User: The target is a plasmid stabilization system protein from Planctomycetia: MPRLRYSAESKEDLKQIARFIARDKPGAAHQWVQKLREKCRLVAEHPDVGDARPELGNRIRSTYVGSSVIFFRRIEGFLEIARVIRGDVDEPQI

The starting nanobody is: QVQLVESGGGMVQPGGSLRLSCAASGFTFSNYGMSWVRRAPGKGPEWVSYIFARNGAKLYADSVKGRFTISRDNAKNTLYLQMNSLKPEDTALYYCARYNGRERKRDYWGQGTQVTVSS

A model of the two together, with the target as the first chain:
């Protein structure tokens, strides 16, 4: 089972998500970030979940938590969280 | 008709910088994620970077992270790639491509602009 690792970008992504939510609902911000981190831990346990994203070229996979998208990849013994992106469901683009 | 036209390529010494542009027309630019893809001589296409349509979030290939910056100006329908600290291995024909999220593929491409990095 690969070890979970957060890229520098994904750490900043989580901070920005927390700041955005905390403007109105500080307790909800904490709870939401905890949901995102728990999903990241589950991904490390089951690294084949979600959708393959070969069009992005780095063996990236993605999975959703609500409207947020977690981008991750497997790197030599690690499961790396590459980005965590607040997304709207805008058909057909991301 | 959809058109993508790259420009800004040229010759530069290692350590130098270039800024590529991709002028888009024939579609609502702000609705589409956009990619840079490069093709070195004798090699297949290599994805370089992606920028999301809505939130402006960005993804980079490991080989360019920290050196290249993708950006977009939706008012000018233009995609950019700022390339710093260029290396000989960055020598390639650079294409911009429109991402189709329904098909999860790049559906329209420009003609490419040549970047040559040599000592």

Advisor: All structures and binding outcomes here are computed, not measured, and reflect how a prediction rates each variant's interface.

User: Numbering sequentially along each chain, what happens with binder changes F to I at position 52 and R to K at 102?

Advisor: This variant is predicted to bind worse than the start, which remains the template. F52 in CDR2 rests against target F71, I85 and I94, while R102 in CDR3 only grazes target P92. The variant has no reliable placement, but isoleucine may cover that hydrophobic patch less fully.

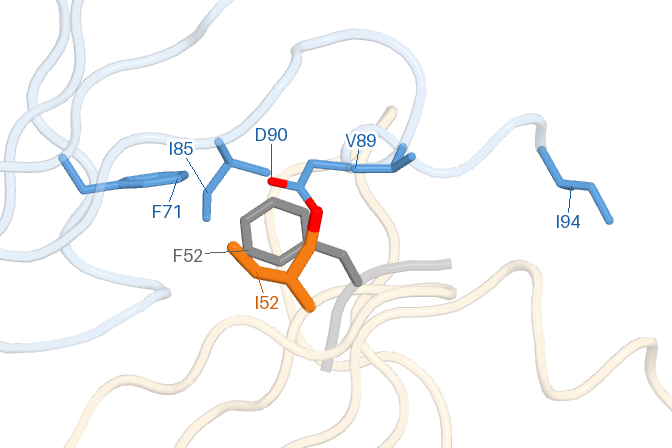
F to I at 52 near target F71, I85 and I94, with the old side chain gray, the new orange and target residues blue. Each close-up shows one of several predicted models, with close polar atoms joined by dashes; the description keeps to bonds found in a majority of the models.

User: What about Y to A at 50 and R to G at 104?

Advisor: The pair comes out behind in the prediction. Y50 in CDR2 contacts target L56 and hydrogen-bonds to target I94's backbone, and R104 in CDR3 forms a salt bridge with target D51. The new arrangement is uncertain, though neither small replacement could supply those side-chain bonds.

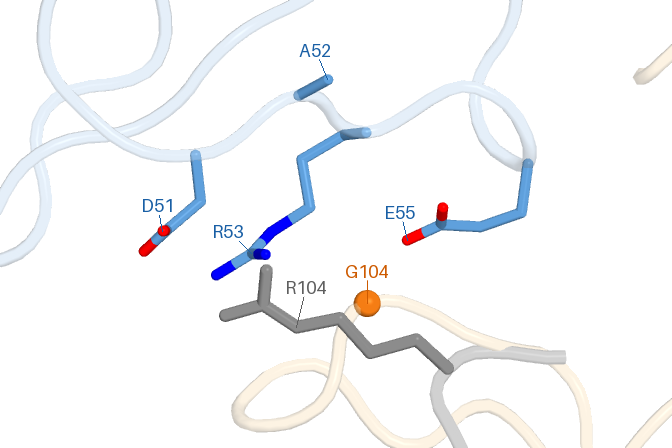
R to G at 104, beside target D51 and R53.

User: And R to G at 54 with G to L at 101?

Advisor: A weaker binder is expected. R54 in CDR2 lies against target D90, and G101 in CDR3 skims target P92 and Q93. Lost contact or added bulk could be responsible, but there is no dependable structure to judge from.

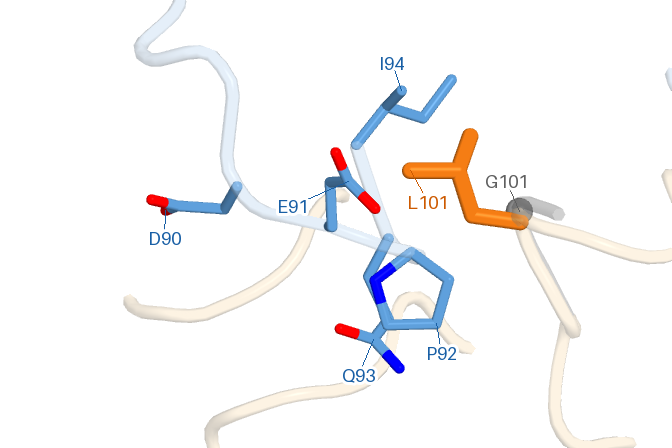
G to L at 101, overlaid on the template's pose near target P92 and Q93.

User: How do N to T at 55 and K to T at 58 fare?

Advisor: Together they are predicted to boost binding, and this becomes the template. In CDR2, N55 hardly reaches target I85 and R86, whereas T55 packs against I85, perhaps through its methyl group. Binder position 58 keeps its backbone hydrogen bond to target R83. Either change could account for the gain.

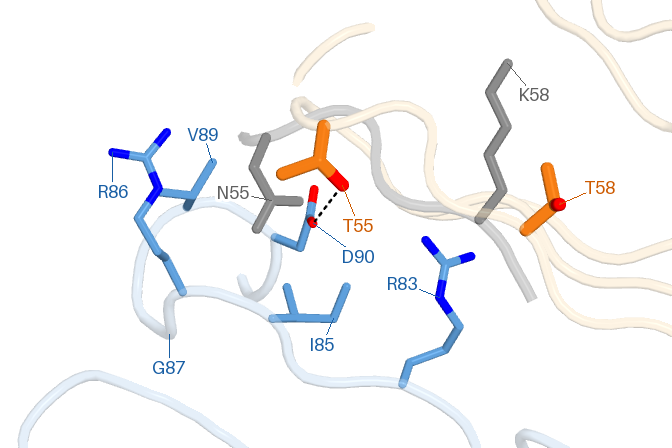
N to T at 55 and K to T at 58, with target R83 and I85.

User: What follows from G to M at 101 and R to K at 104?

Advisor: They are predicted to diminish binding. Binder M101 reaches target D90, but K104 loses arginine's packing against target D51 and R53 and its salt bridge to D51. Binder Y99 also loses a hydrogen bond to target R53. Positive charge alone may not replace arginine's reach.

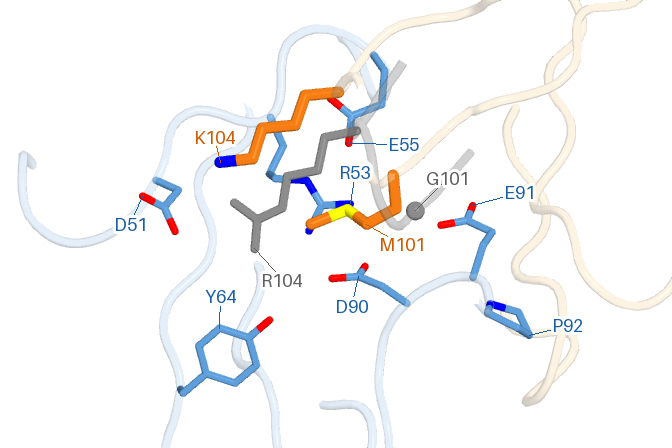
G to M at 101 and R to K at 104, with target D51, R53 and D90.

User: How about T to Y at 58 and L to E at 59?

Advisor: This variant comes out far behind in the prediction. Both CDR2 positions meet target R83 in the template, T58 through its backbone and L59 by packing. Glutamate might seem a good partner for arginine, but no convincing complex emerges. Losing nonpolar contact or crowding the neighboring position could explain it.

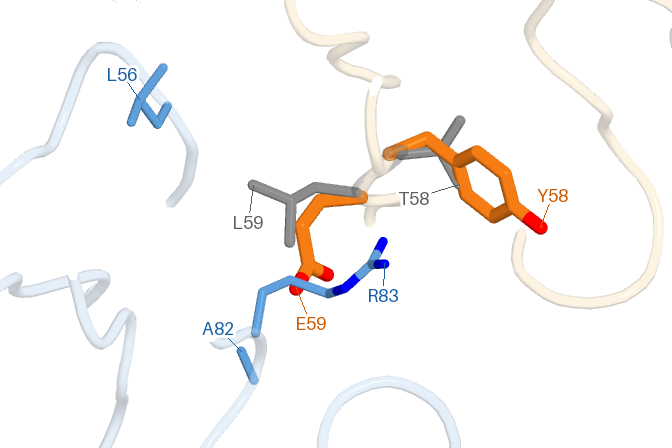
T to Y at 58 and L to E at 59, overlaid on the template's pose near target L56 and R83.

User: And R to M at 54 with T to N at 55?

Advisor: That is predicted to bind worse. Binder M54 trades arginine's faint contact with target D88 and D90 for packing against V89, while binder N55 loosens threonine's contact with target I85. This fits a preference for threonine without isolating it.

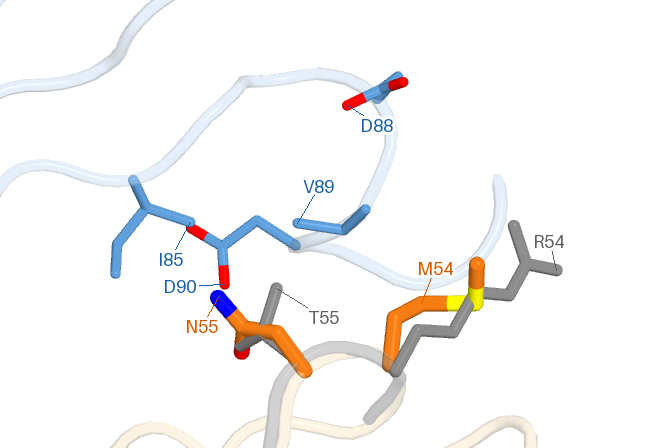
R to M at 54 and T to N at 55, near target I85 and V89.

User: What does L to I at 59 do alone?

Advisor: It is expected to make a weaker binder. Binder L59 leans on target R83, and the isoleucine version cannot be placed with confidence. Since both are hydrophobic and equal in size, branching probably matters.

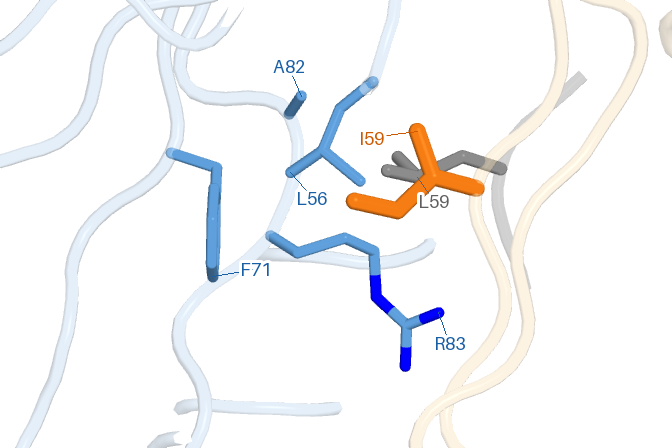
L to I at 59, beside target L56 and R83.

User: What about R to M at 54 with Y to K at 99?

Advisor: In the prediction, it comes out behind. Binder R54 makes little contact, but Y99 in CDR3 hydrogen-bonds to target R53 and E55 and packs against E55 and L56. The new contacts are unresolved, though lysine could be repelled by target R53.

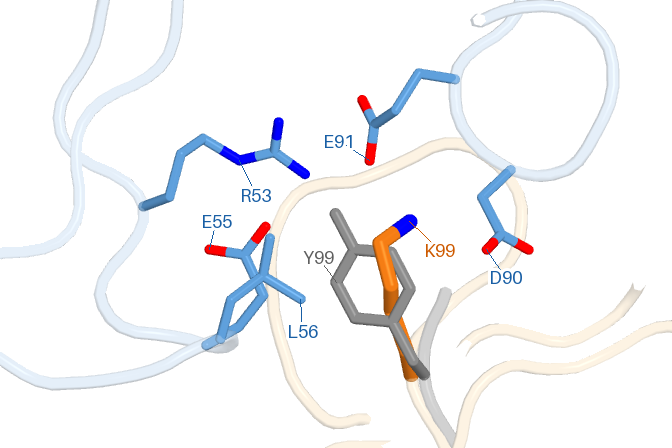
Y to K at 99, among target R53, E55 and L56.

User: And R to M at 54 with T to F at 55?

Advisor: Worse binding is predicted, with no settled pose. Binder T55 fits against target I85, where a ring may be too bulky, although removing the binder's arginine near target D88 and D90 could also contribute.

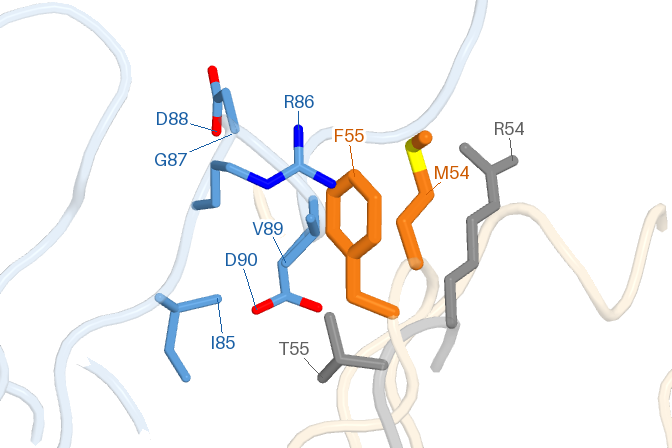
R to M at 54 and T to F at 55, near target I85, D88 and D90.

User: How do Y to D at 99 and R to F at 106 compare with the template?

Advisor: They are predicted to diminish binding. Binder Y99 bonds to target R53 and E55, and R106 in CDR3 to that glutamate's backbone. The variant's geometry is unclear, but swapping positive charge for negative near target E55 may be unfavorable.

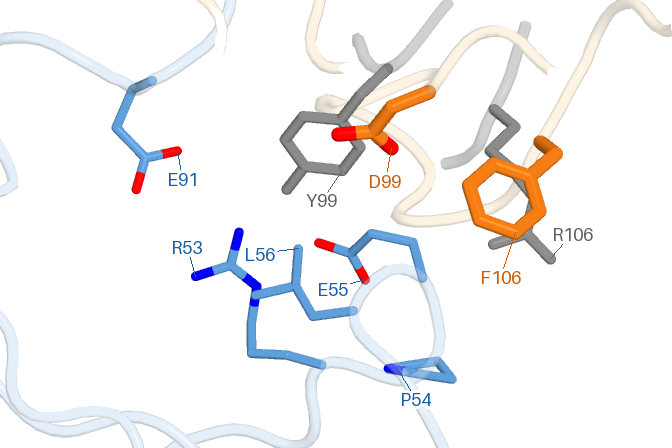
Y to D at 99 and R to F at 106, around target R53 and E55.

User: What about G to D at 101 by itself?

Advisor: It comes out behind in the prediction. Where glycine only brushes target P92, aspartate forms a salt bridge with target R53 and touches D90. Binder W47 and Y60 also gain contacts with target N58. These gains don't explain the result, though placing two acids together may carry a cost.

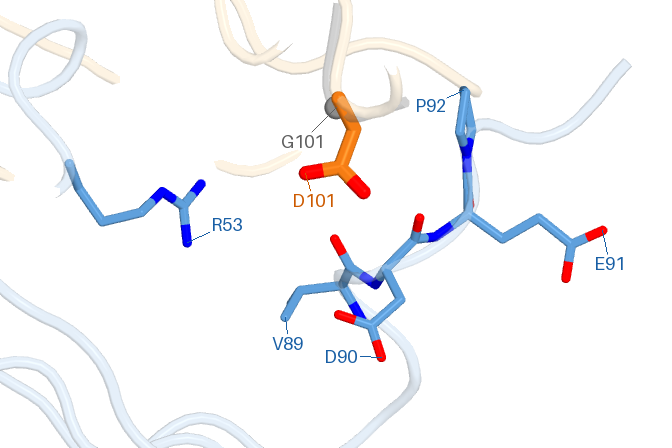
G to D at 101, with target R53, D90 and P92.

User: And F to V at 52 with R to N at 102?

Advisor: This is expected to be a much weaker binder. The template's F52 covers target F71 and I85, and its R102 meets target I94. No trustworthy pose results, but valine plausibly leaves the hydrophobic patch underfilled.

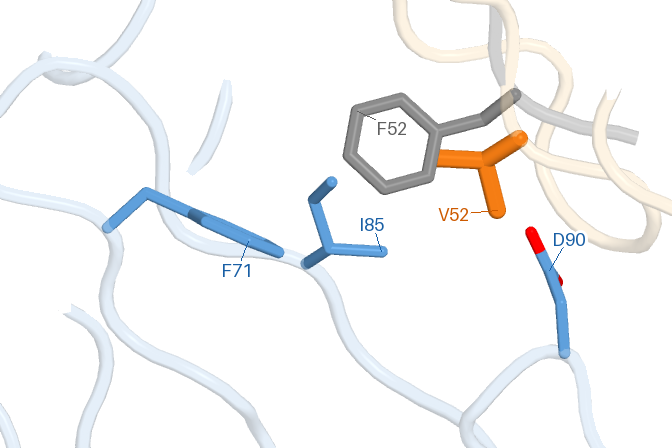
F to V at 52, facing target F71 and I85.

User: What comes of T to V at 55 and R to S at 104?

Advisor: The variant is predicted to bind worse, and its placement is doubtful. Valine resembles the threonine that touches target I85 but lacks its hydroxyl, while serine cannot reproduce arginine's salt bridge to target D51. Either loss may matter.

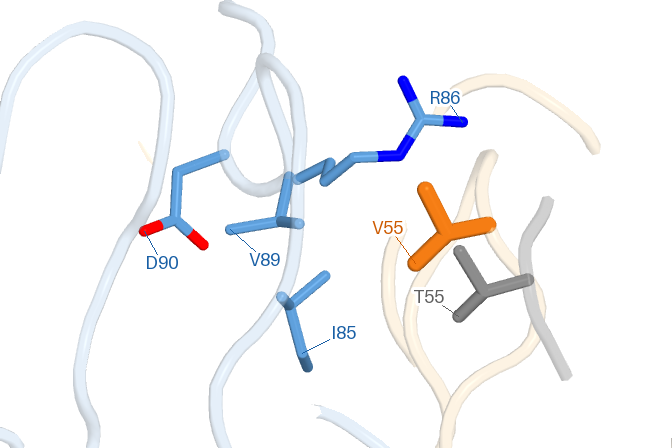
T to V at 55, near target I85 and D90.

User: How about Y to L at 99 and R to G at 106?

Advisor: This pair comes out ahead in the prediction and becomes the template. Binder L99 still packs against target E55, without tyrosine's hydrogen bonds, and G106 gives up arginine's bond to that residue's backbone. The pose shifts: framework W47 and Y60 engage target N58, while binder R104 loses its salt bridge to target D51 and leaves the like-charged target R53. The repositioning may outweigh the lost bonds.

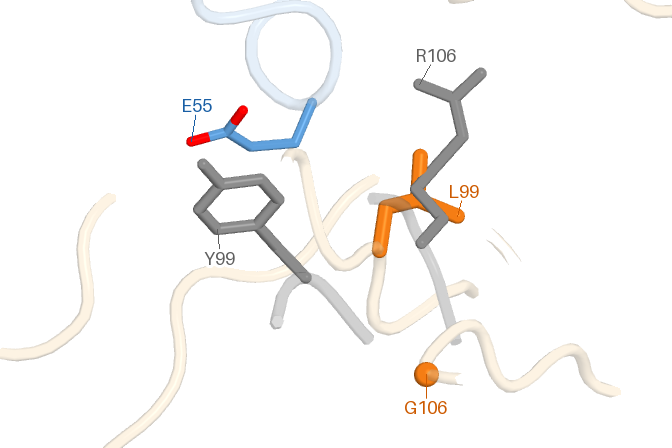
Y to L at 99 and R to G at 106 near target E55, with the old binder overlaid on the new pose.

User: What does T to A at 55 do?

Advisor: It is predicted to diminish binding. Binder T55 now packs against target V89 and D90, bonding to D90 through both backbone and side chain. Alanine holds no lasting contact. As the binder shifts, its Y50 and A53 gain bonds to target D90 and its R54 loses one, an exchange that apparently fails to compensate.

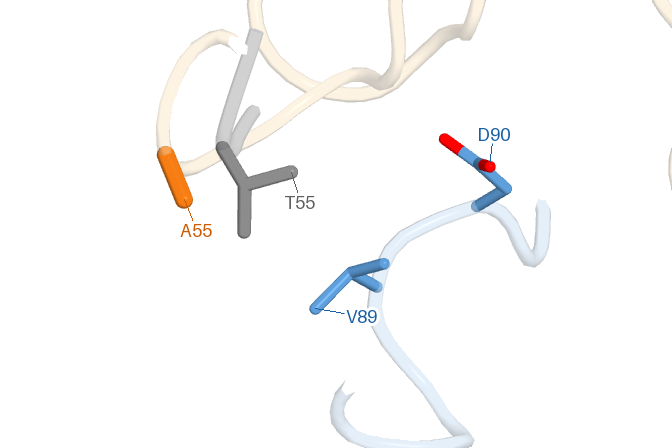
T to A at 55, beside target V89 and D90.

User: And T to N at 55 with G to F at 101?

Advisor: Far worse binding is predicted, with no credible arrangement. Asparagine may disturb threonine's fit against target V89 and D90, and phenylalanine may crowd the spot where glycine just reaches target P54 and E55.

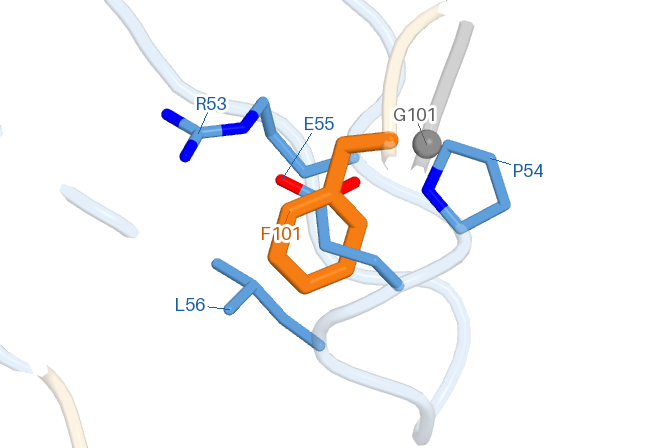
G to F at 101, overlaid on the template's pose near target P54 and E55.

User: What about G to Y at 106?

Advisor: This is expected to be a stronger binder and becomes the template. Where glycine has no stable contact, tyrosine packs against target E55 and hydrogen-bonds to its backbone, a likely source of the gain. The pose moves too: binder F52 meets target V89, binder T55 meets target I85, and binder R54 forms a salt bridge with target D88. R54 and T55 give up their hydrogen bonds to target D90.

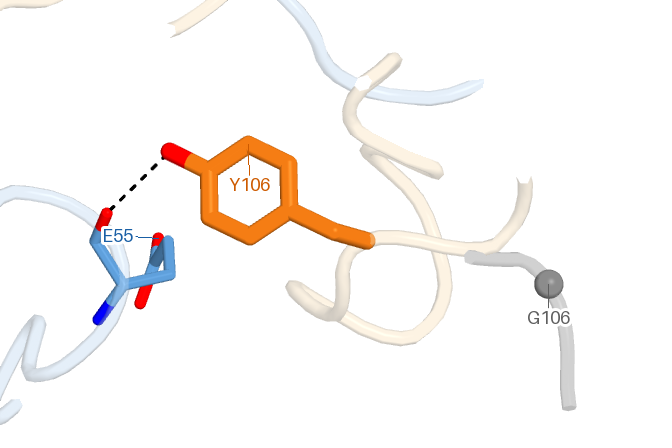
G to Y at 106 beside target E55, with the old binder overlaid on the new pose.

User: How do F to I at 52 and L to F at 59 fare?

Advisor: They come out behind in the prediction. Binder F59 keeps leucine's contacts with target L56 and R83 and adds F71 and I85. However, binder I52 loses target F71 and only skims I85, V89 and D90. The salt bridges from binder R54 and R104 also disappear, and their loss, together with the ring's, seems to outweigh the new contacts.

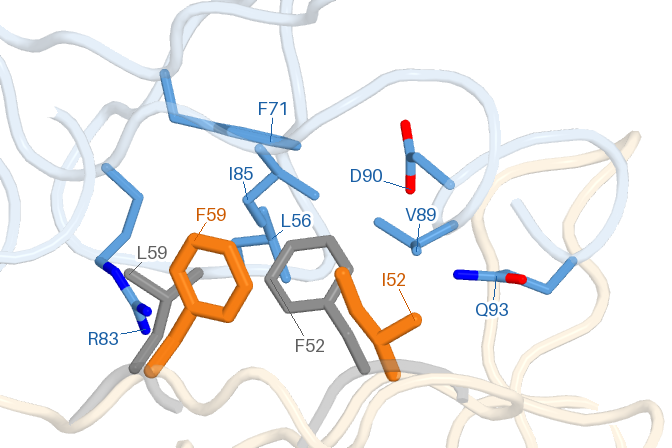
F to I at 52 and L to F at 59, with target L56, F71, R83 and I85.

User: Which design is best overall?

Advisor: The template carrying T55, T58, L99 and Y106, which is predicted to bind far better than the start, with a confidently modelled interface: QVQLVESGGGMVQPGGSLRLSCAASGFTFSNYGMSWVRRAPGKGPEWVSYIFARTGATLYADSVKGRFTISRDNAKNTLYLQMNSLKPEDTALYYCARLNGRERKYDYWGQGTQVTVSS

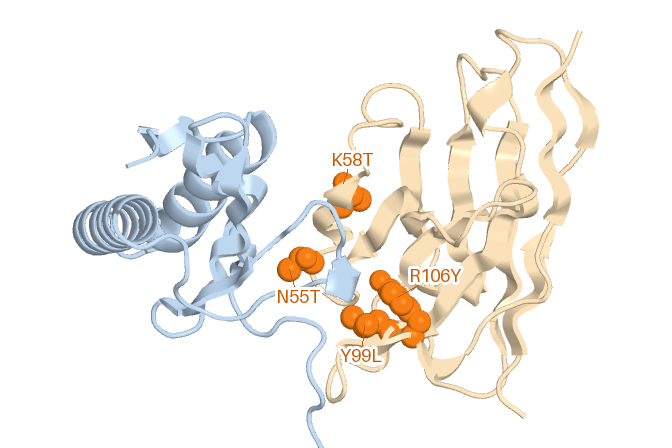
The final complex, with the target pale blue, the binder pale orange and side chains that differ from the start as orange spheres.

User: What does this target want from a binder?

Advisor: The predictions favor hydrophobic cover for target L56, F71, I85 and V89, supplied by the binder's aromatic W47, Y50 and F52, compact T55 and L59. Single changes support threonine over alanine at 55, leucine over isoleucine at 59, and tyrosine over glycine at 106, where the ring joins binder L99 against target E55.

Around that core, binder R54 pairs with target D88, R104 with target D51 and E91, and framework D62 and K65 with target R73 and E9, respectively. The binder's backbone at 53, 58 and 60 bonds to target D90, R83 and N58.

The predictions disfavor shrinking binder F52 or replacing its G101 or R104, though most of that evidence comes from paired changes. They also caution against adding a salt bridge for its own sake: at 101, they favor glycine over an aspartate that forms one.